The target is an NAD dependent epimerase/dehydratase family protein from Sphingomonas.

Target sequence: MNEAVTTGPGHAIVLGAEGRVGGAFARRLALHGYRVSRDPRRPEALARAMPGTLLLDCAYRDGEAEEHVWRVEAHLASWRDYAGIFVPSSYWIEGDGGYARAKRRVEQLAASYRALGANVVTDRIGYFPGDGVEPDANEPMIAHLVDGDTLYARVMAQLTCGLRRDAAETVAVG

Starting minibinder sequence: DEAEEEYEEFRRRAEEAEEEEGDSAEAIRRVFREIVGADPSRARDVPATFPRLIHDFGIPWEERHEISDEILAAAAR

Predicted starting complex, target first:
Amino acid sequence: MNEAVTTGPGHAIVLGAEGRVGGAFARRLALHGYRVSRDPRRPEALARAMPGTLLLDCAYRDGEAEEHVWRVEAHLASWRDYAGIFVPSSYWIEGDGGYARAKRRVEQLAASYRALGANVVTDRIGYFPGDGVEPDANEPMIAHLVDGDTLYARVMAQLTCGLRRDAAETVAVG
Amino acid sequence: DEAEEEYEEFRRRAEEAEEEEGDSAEAIRRVFREIVGADPSRARDVPATFPRLIHDFGIPWEERHEISDEILAAAAR
């Protein structure tokens, strides 16, 4: 119901907004009424100015596995500035390559920050061909095919669950 | 800004500790222990500063993960 969102859904920051995953989230967040900030220079400072901000950290650069981990770790460390954080993971986590190690580390970090109380969602993204792109039936990860609507819905359901939990804890204290 | 002032203070303390320890990783661990030892209520907030310190001191990937895990485990207690 449109009238059920009297204050609006809020603000979302999307990092990697020009990418396949980031673009899919940015578009859907906008369609669902979020104010969307794409790749701001200081996302944590922007979030402090806009309480209730969600961070969707969809950025990754090929060949920068160690820097990726550091950037994700820095965002997670600032978790108190955000109402929730999404960090994509992958099914490509079993190998010895830098990408696989980075994604395993990201999942470990997410779990550590959840233990501290952070609302952090990870999702092992399999094969997402991109909005408007027909799947390649020969893609090795075809068994893990996911479309943007499904990916968005399951990530946002988890983030929203965390928001309700945090709100309930605030009321109990007050 | 208070966060930037805090980072600069911790960086300075880590630099002093590094001169005494001869090891950047141990210097960072020492600064963390000193801050939490003086005020245990800081344990949940202080980890926010430490990824930046670890990165700026150029600590190698493997060693970085160990320090981060130790700090996060201590903060969780």

Every structure and every effect on binding described here is a computed prediction, not a measurement.

What happens if the binder's W61, in helix 4, becomes glutamate? W61→E ranks far worse than the starting design. The tryptophan lies against target A65, E66, V69 and A102, and with glutamate the binder cannot be placed with confidence. Trading a broad ring for a negative charge beside target E66 may be the trouble, at least in this sequence. The starting design stays.

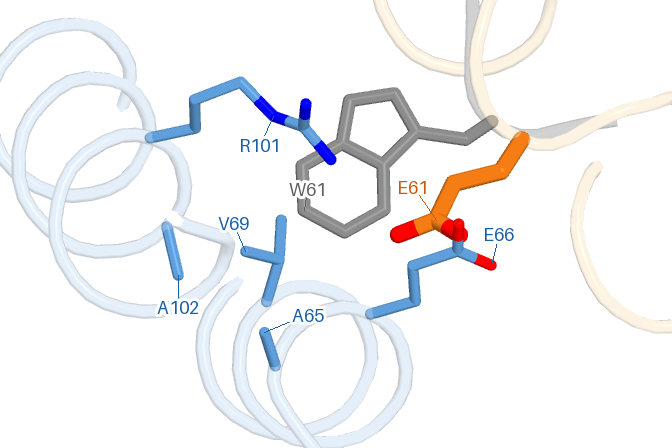
W61→E, overlaid on the earlier pose, with the old side chain in gray, the new one in orange, and target A65, E66, V69, R101 and A102 in blue. These views use one predicted model apiece and draw its polar contacts as dashes; a bond that most other predictions lack is treated as absent in the text.

How about L72→D, farther along helix 4? Predicted affinity is much lower, and the mutation is dropped. The leucine rests on target S112 and Y113, while the variant has no reliable pose. Aspartate is shorter and costly to strip of water, so it probably makes a poor cover for an aromatic ring.

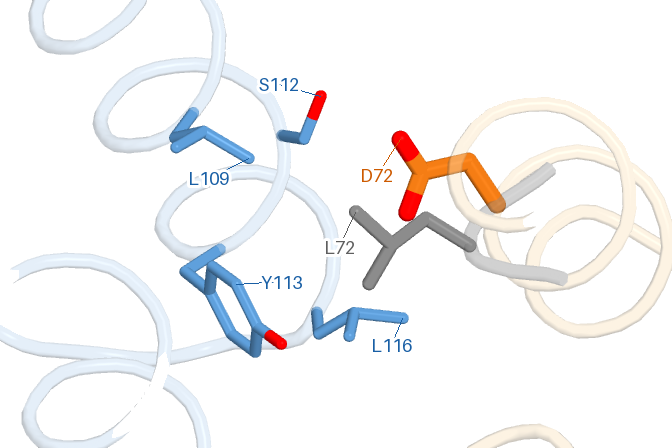
L72→D, overlaid on the earlier pose, near target L109, S112, Y113 and L116.

Suppose D23→S, in a binder loop, comes together with W61→E: what then? The pair ranks better and becomes the best design so far. Binder position 23 makes no steady target contact with either side chain. E61 gives up the tryptophan's wide footprint and touches target E66, despite their like charges. Meanwhile binder R64 gains a salt bridge to that E66, and binder H65 a backbone hydrogen bond with target R105. Only D23→S separates this variant from the first trial's, so it makes the difference between the two, by a route the contacts do not reveal.

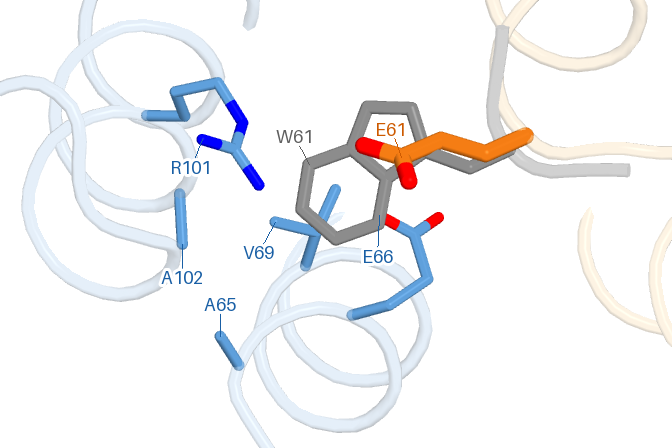
W61→E beside target A65, E66, V69, R101 and A102.

What does P51→V do in helix 3? Computed binding goes up sharply, and the valine is carried forward. It keeps the proline's backbone hydrogen bond with target W70 and its packing against E73 and A74, but loses A77. Binder D45 also loses its salt bridge to target R80. The contacts therefore do not explain the gain. Proline lacks the amide hydrogen that helices rely on, so valine may let this helix sit more comfortably.

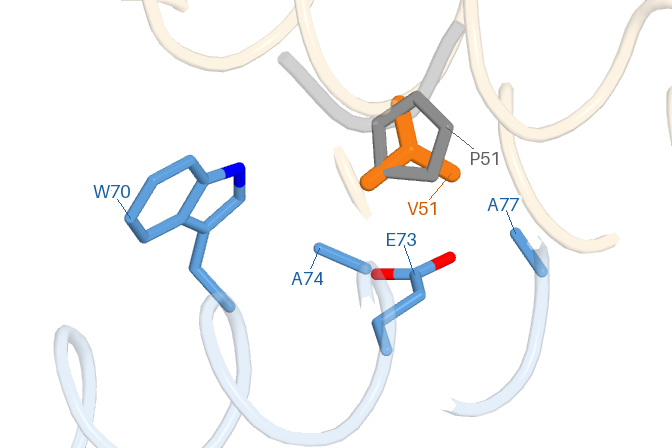
P51→V with target W70, E73, A74 and A77.

And P47→L, one turn earlier in that helix? The mutation is predicted to be helpful and joins the best design so far. The proline only grazes target A77 and Y113, and the leucine grazes these and L116. The salt bridge from binder D45 to target R80 returns. Leucine's longer nonpolar reach and its preference for helices could both contribute.

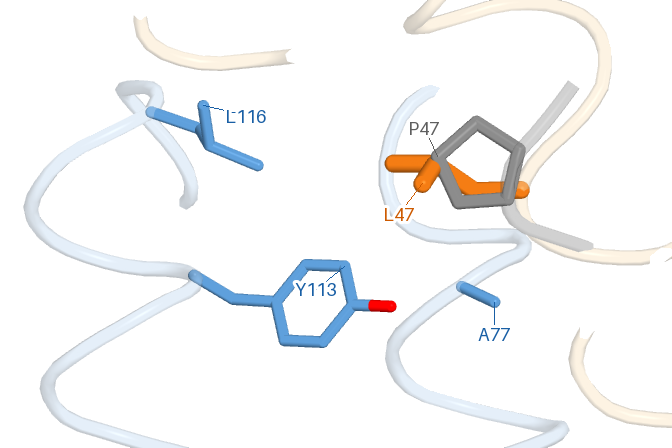
P47→L near target A77, Y113 and L116.

How do L47→I and H55→I in helix 3 fare alongside S68→N in helix 4? Together they rank far worse, and none is kept. I47 settles against target A77 and Y113, and N68 preserves the serine's hydrogen bond to target E73. I55 still meets target W70 but cannot make the histidine's hydrogen bond to E67. Binder R64 shifts its packing from target E66 to W70, and binder H65 loses a hydrogen bond to E66. The lost polar contacts may matter, but the trial singles out no mutation.

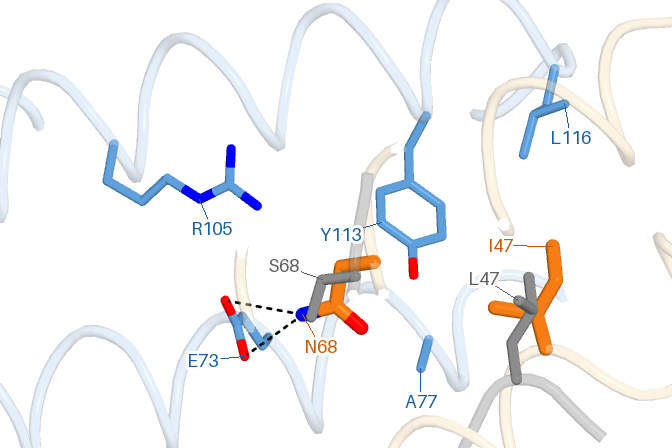
L47→I and S68→N with target E73, A77, R105, Y113 and L116.

What comes of enlarging a helix 3 side chain with A48→L? Predicted affinity is about the same, so alanine stays. Alanine touches target A77, while leucine reaches A74 as well, and binder V51 picks up a backbone hydrogen bond with target W70. There seems to be room for bulk here, but little reward for it.

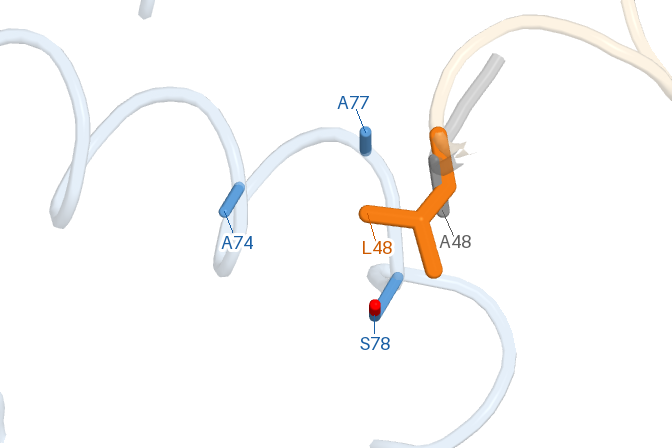
A48→L beside target A74, A77 and S78.

What if V46→I in helix 3 is paired with E61→W, restoring the tryptophan? Computed binding hardly moves, and neither is adopted. Neither side chain at binder position 46 touches the target steadily. W61 removes the like-charge pairing and covers target E66, V69 and R101. However, binder R64 stops packing against E66, and binder H65 loses its hydrogen bonds with target E66 and R105. Gains and losses may cancel.

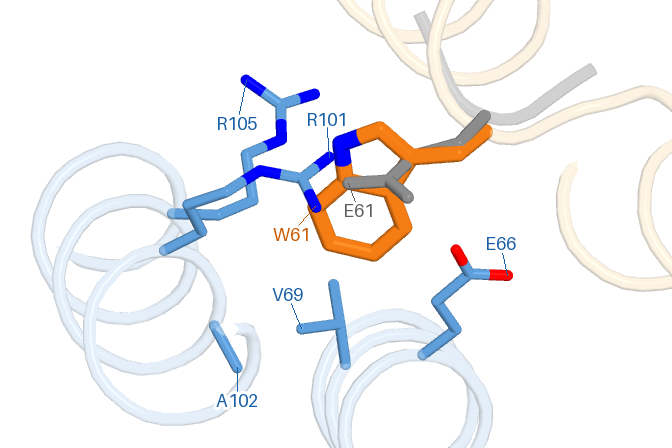
E61→W with target E66, V69, R101, A102 and R105.

How does E61→W do alone? It ranks about level with the best design so far, which keeps its glutamate. The ring spreads over target E66, V69, R101 and A102, but E66 loses its salt bridge and packing with binder R64 and its hydrogen bond with binder H65. Tryptophan apparently exchanges a polar network for packing of similar worth, so the first trial's result depends on the surrounding sequence.

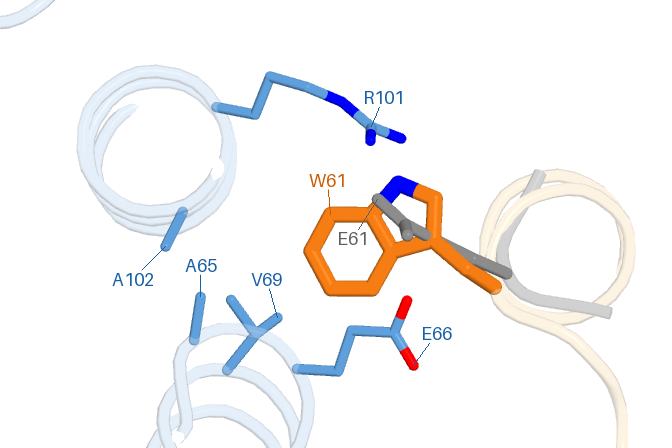
E61→W among target A65, E66, V69, R101 and A102.

What would you expect of A75→V, near the end of helix 4? It is predicted to be harmless, with no real gain, and is not carried forward. Alanine just brushes target L116, whereas valine packs against it, and binder L47 gains contact with target W79. Extra nonpolar contact at this end seems to count for little.

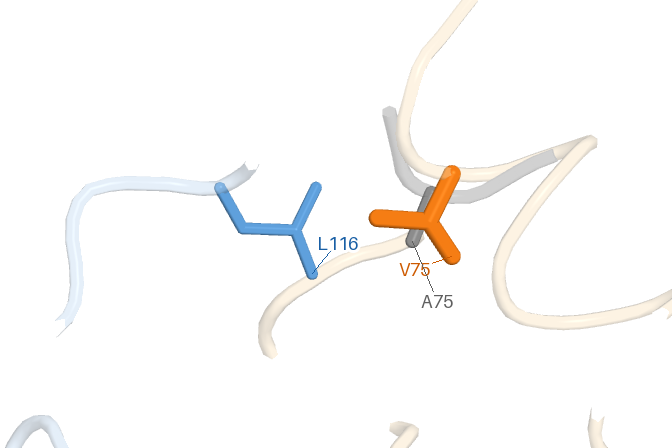
A75→V next to target L116.

Where does A14→V in helix 1, combined with E61→W, leave the binder? By the model it is about as likely to bind, and the best design so far is unchanged. Binder position 14 has no steady target contact either way. W61 lies on target E66, V69 and R101, and binder V51 gains a backbone hydrogen bond with target W70. Binder R64 and H65 again lose their hold on E66, suggesting the same exchange as before.

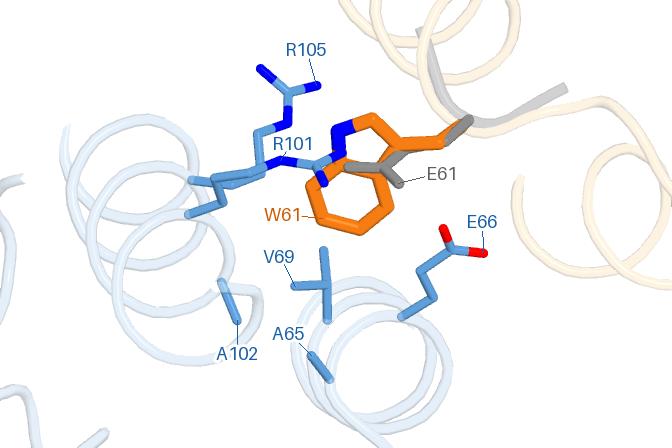
E61→W near target A65, E66, V69, R101, A102 and R105.

What follows from R44→Y and D45→W in helix 3, with E61→R in helix 4? Computed binding goes down steeply, and all are discarded. Beforehand, R44 leans on target L116 and hydrogen bonds to its backbone, D45 forms a salt bridge with target R80, and E61 touches target E66. The variant yields no trustworthy pose. Replacing the charged helix 3 contacts with bulky rings is a plausible cause, though their effect cannot be separated from that of R61.

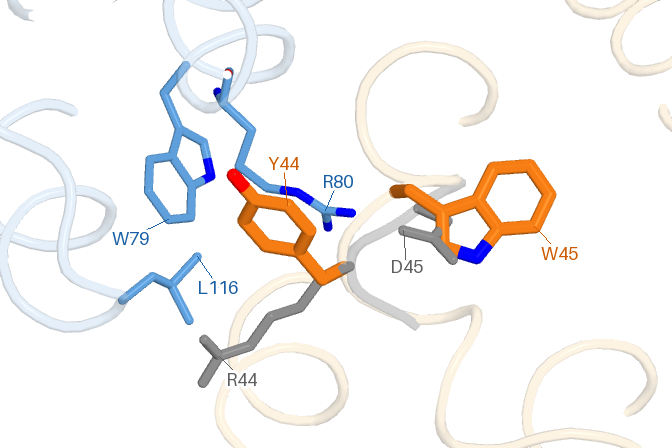
R44→Y and D45→W, overlaid on the earlier pose, with target W79, R80 and L116.

How does the binder take R44→K in helix 3, plus S68→N and D69→L in helix 4? The set is predicted to be very harmful and is left behind. The original residues bond to the target's L116 backbone, E73 and R105, respectively, while the variant's placement is too uncertain to read. Leucine cannot replace D69's salt bridge, and lysine offers fewer hydrogen-bonding geometries than arginine. S68→N now appears in two large losses, but never alone, so its share is unknown.

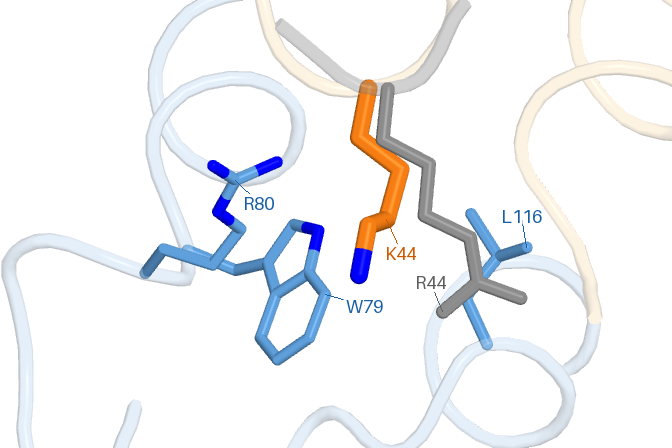
R44→K, overlaid on the earlier pose, near target W79, R80 and L116.

What about swapping one ring for another in helix 4, with H65→F? The ranking is essentially unchanged, and histidine stays. Phenylalanine retains the packing and backbone hydrogen bond with target R105 and adds contact with V69. It cannot hydrogen bond to target E66 as histidine does, and binder R64 also loses its salt bridge and packing there. Again, nonpolar contact seems to offset polar contact.

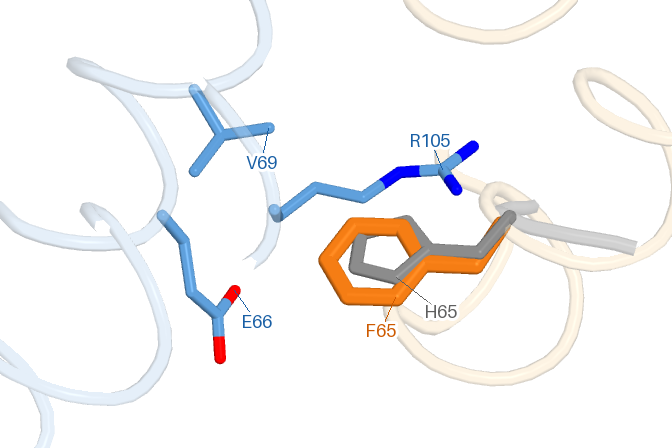
H65→F with target E66, V69 and R105.

What is the effect of A48→P in helix 3, with H65→N and A74→V in helix 4? Predicted affinity is higher, and all three are kept. P48 rests on target A77 as alanine does, and binder position 74 makes no steady target contact before or after. N65 keeps the packing and backbone hydrogen bond with target R105, and trades the hydrogen bond to E66 for another to R105. Binder E61 gains a salt bridge with target R101, while binder R64 loses its packing on E66. Closer pairing with the target's arginines may explain the gain, but no single mutation can be credited.

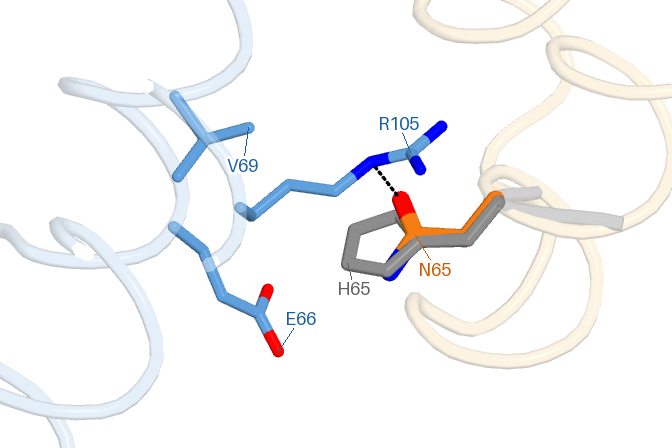
H65→N beside target E66, V69 and R105.

This design is the best overall. It carries D23→S, P47→L, A48→P, P51→V, W61→E, H65→N and A74→V, ranks far better than the start, and has a confidently predicted interface.

Final sequence: DEAEEEYEEFRRRAEEAEEEEGSSAEAIRRVFREIVGADPSRARDVLPTFVRLIHDFGIPEEERNEISDEILAVAAR

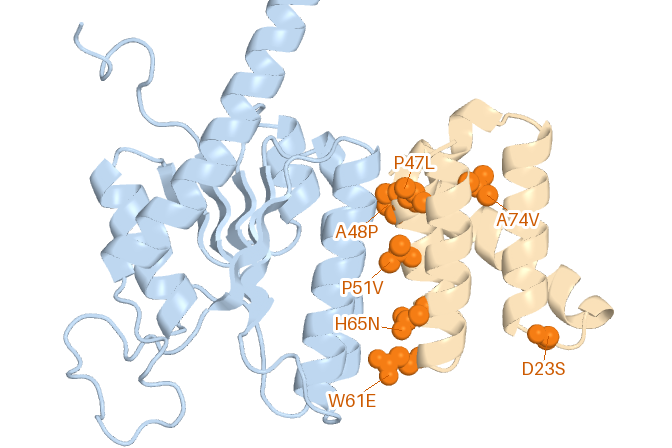
The whole final complex, with the target in pale blue, the binder in pale orange, and side chains that differ from the start as orange spheres.

So what does this target want from a binder? The predictions favor nonpolar contacts from helices 3 and 4, flanked by matched polar partners. On binder helix 3, that means compact P48 and V51 against target A77, A74 and E73, with leucine preferred to proline at 47. H55 offers a ring to target W70 and a hydrogen bond to E67, R44 bonds to the target's L116 backbone, and acidic D45 faces target R80.

On binder helix 4, the favored arrangement puts hydrophobic L72 on target Y113, small polar S68 at target E73, and N65 and acidic D69 at target R105. Binder R64 pairs with target E66 and binder E61 with target R101, although tryptophan at 61 does about as well in the later trials that test it. Outside these helices, binder D1 pairs with target R42.

The predictions argue against aspartate at binder position 72, and against the tested combinations that replace polar residues at 44, 45, 55, 68 and 69. Simply adding nonpolar bulk at 48, 65 or 75 brings no predicted gain.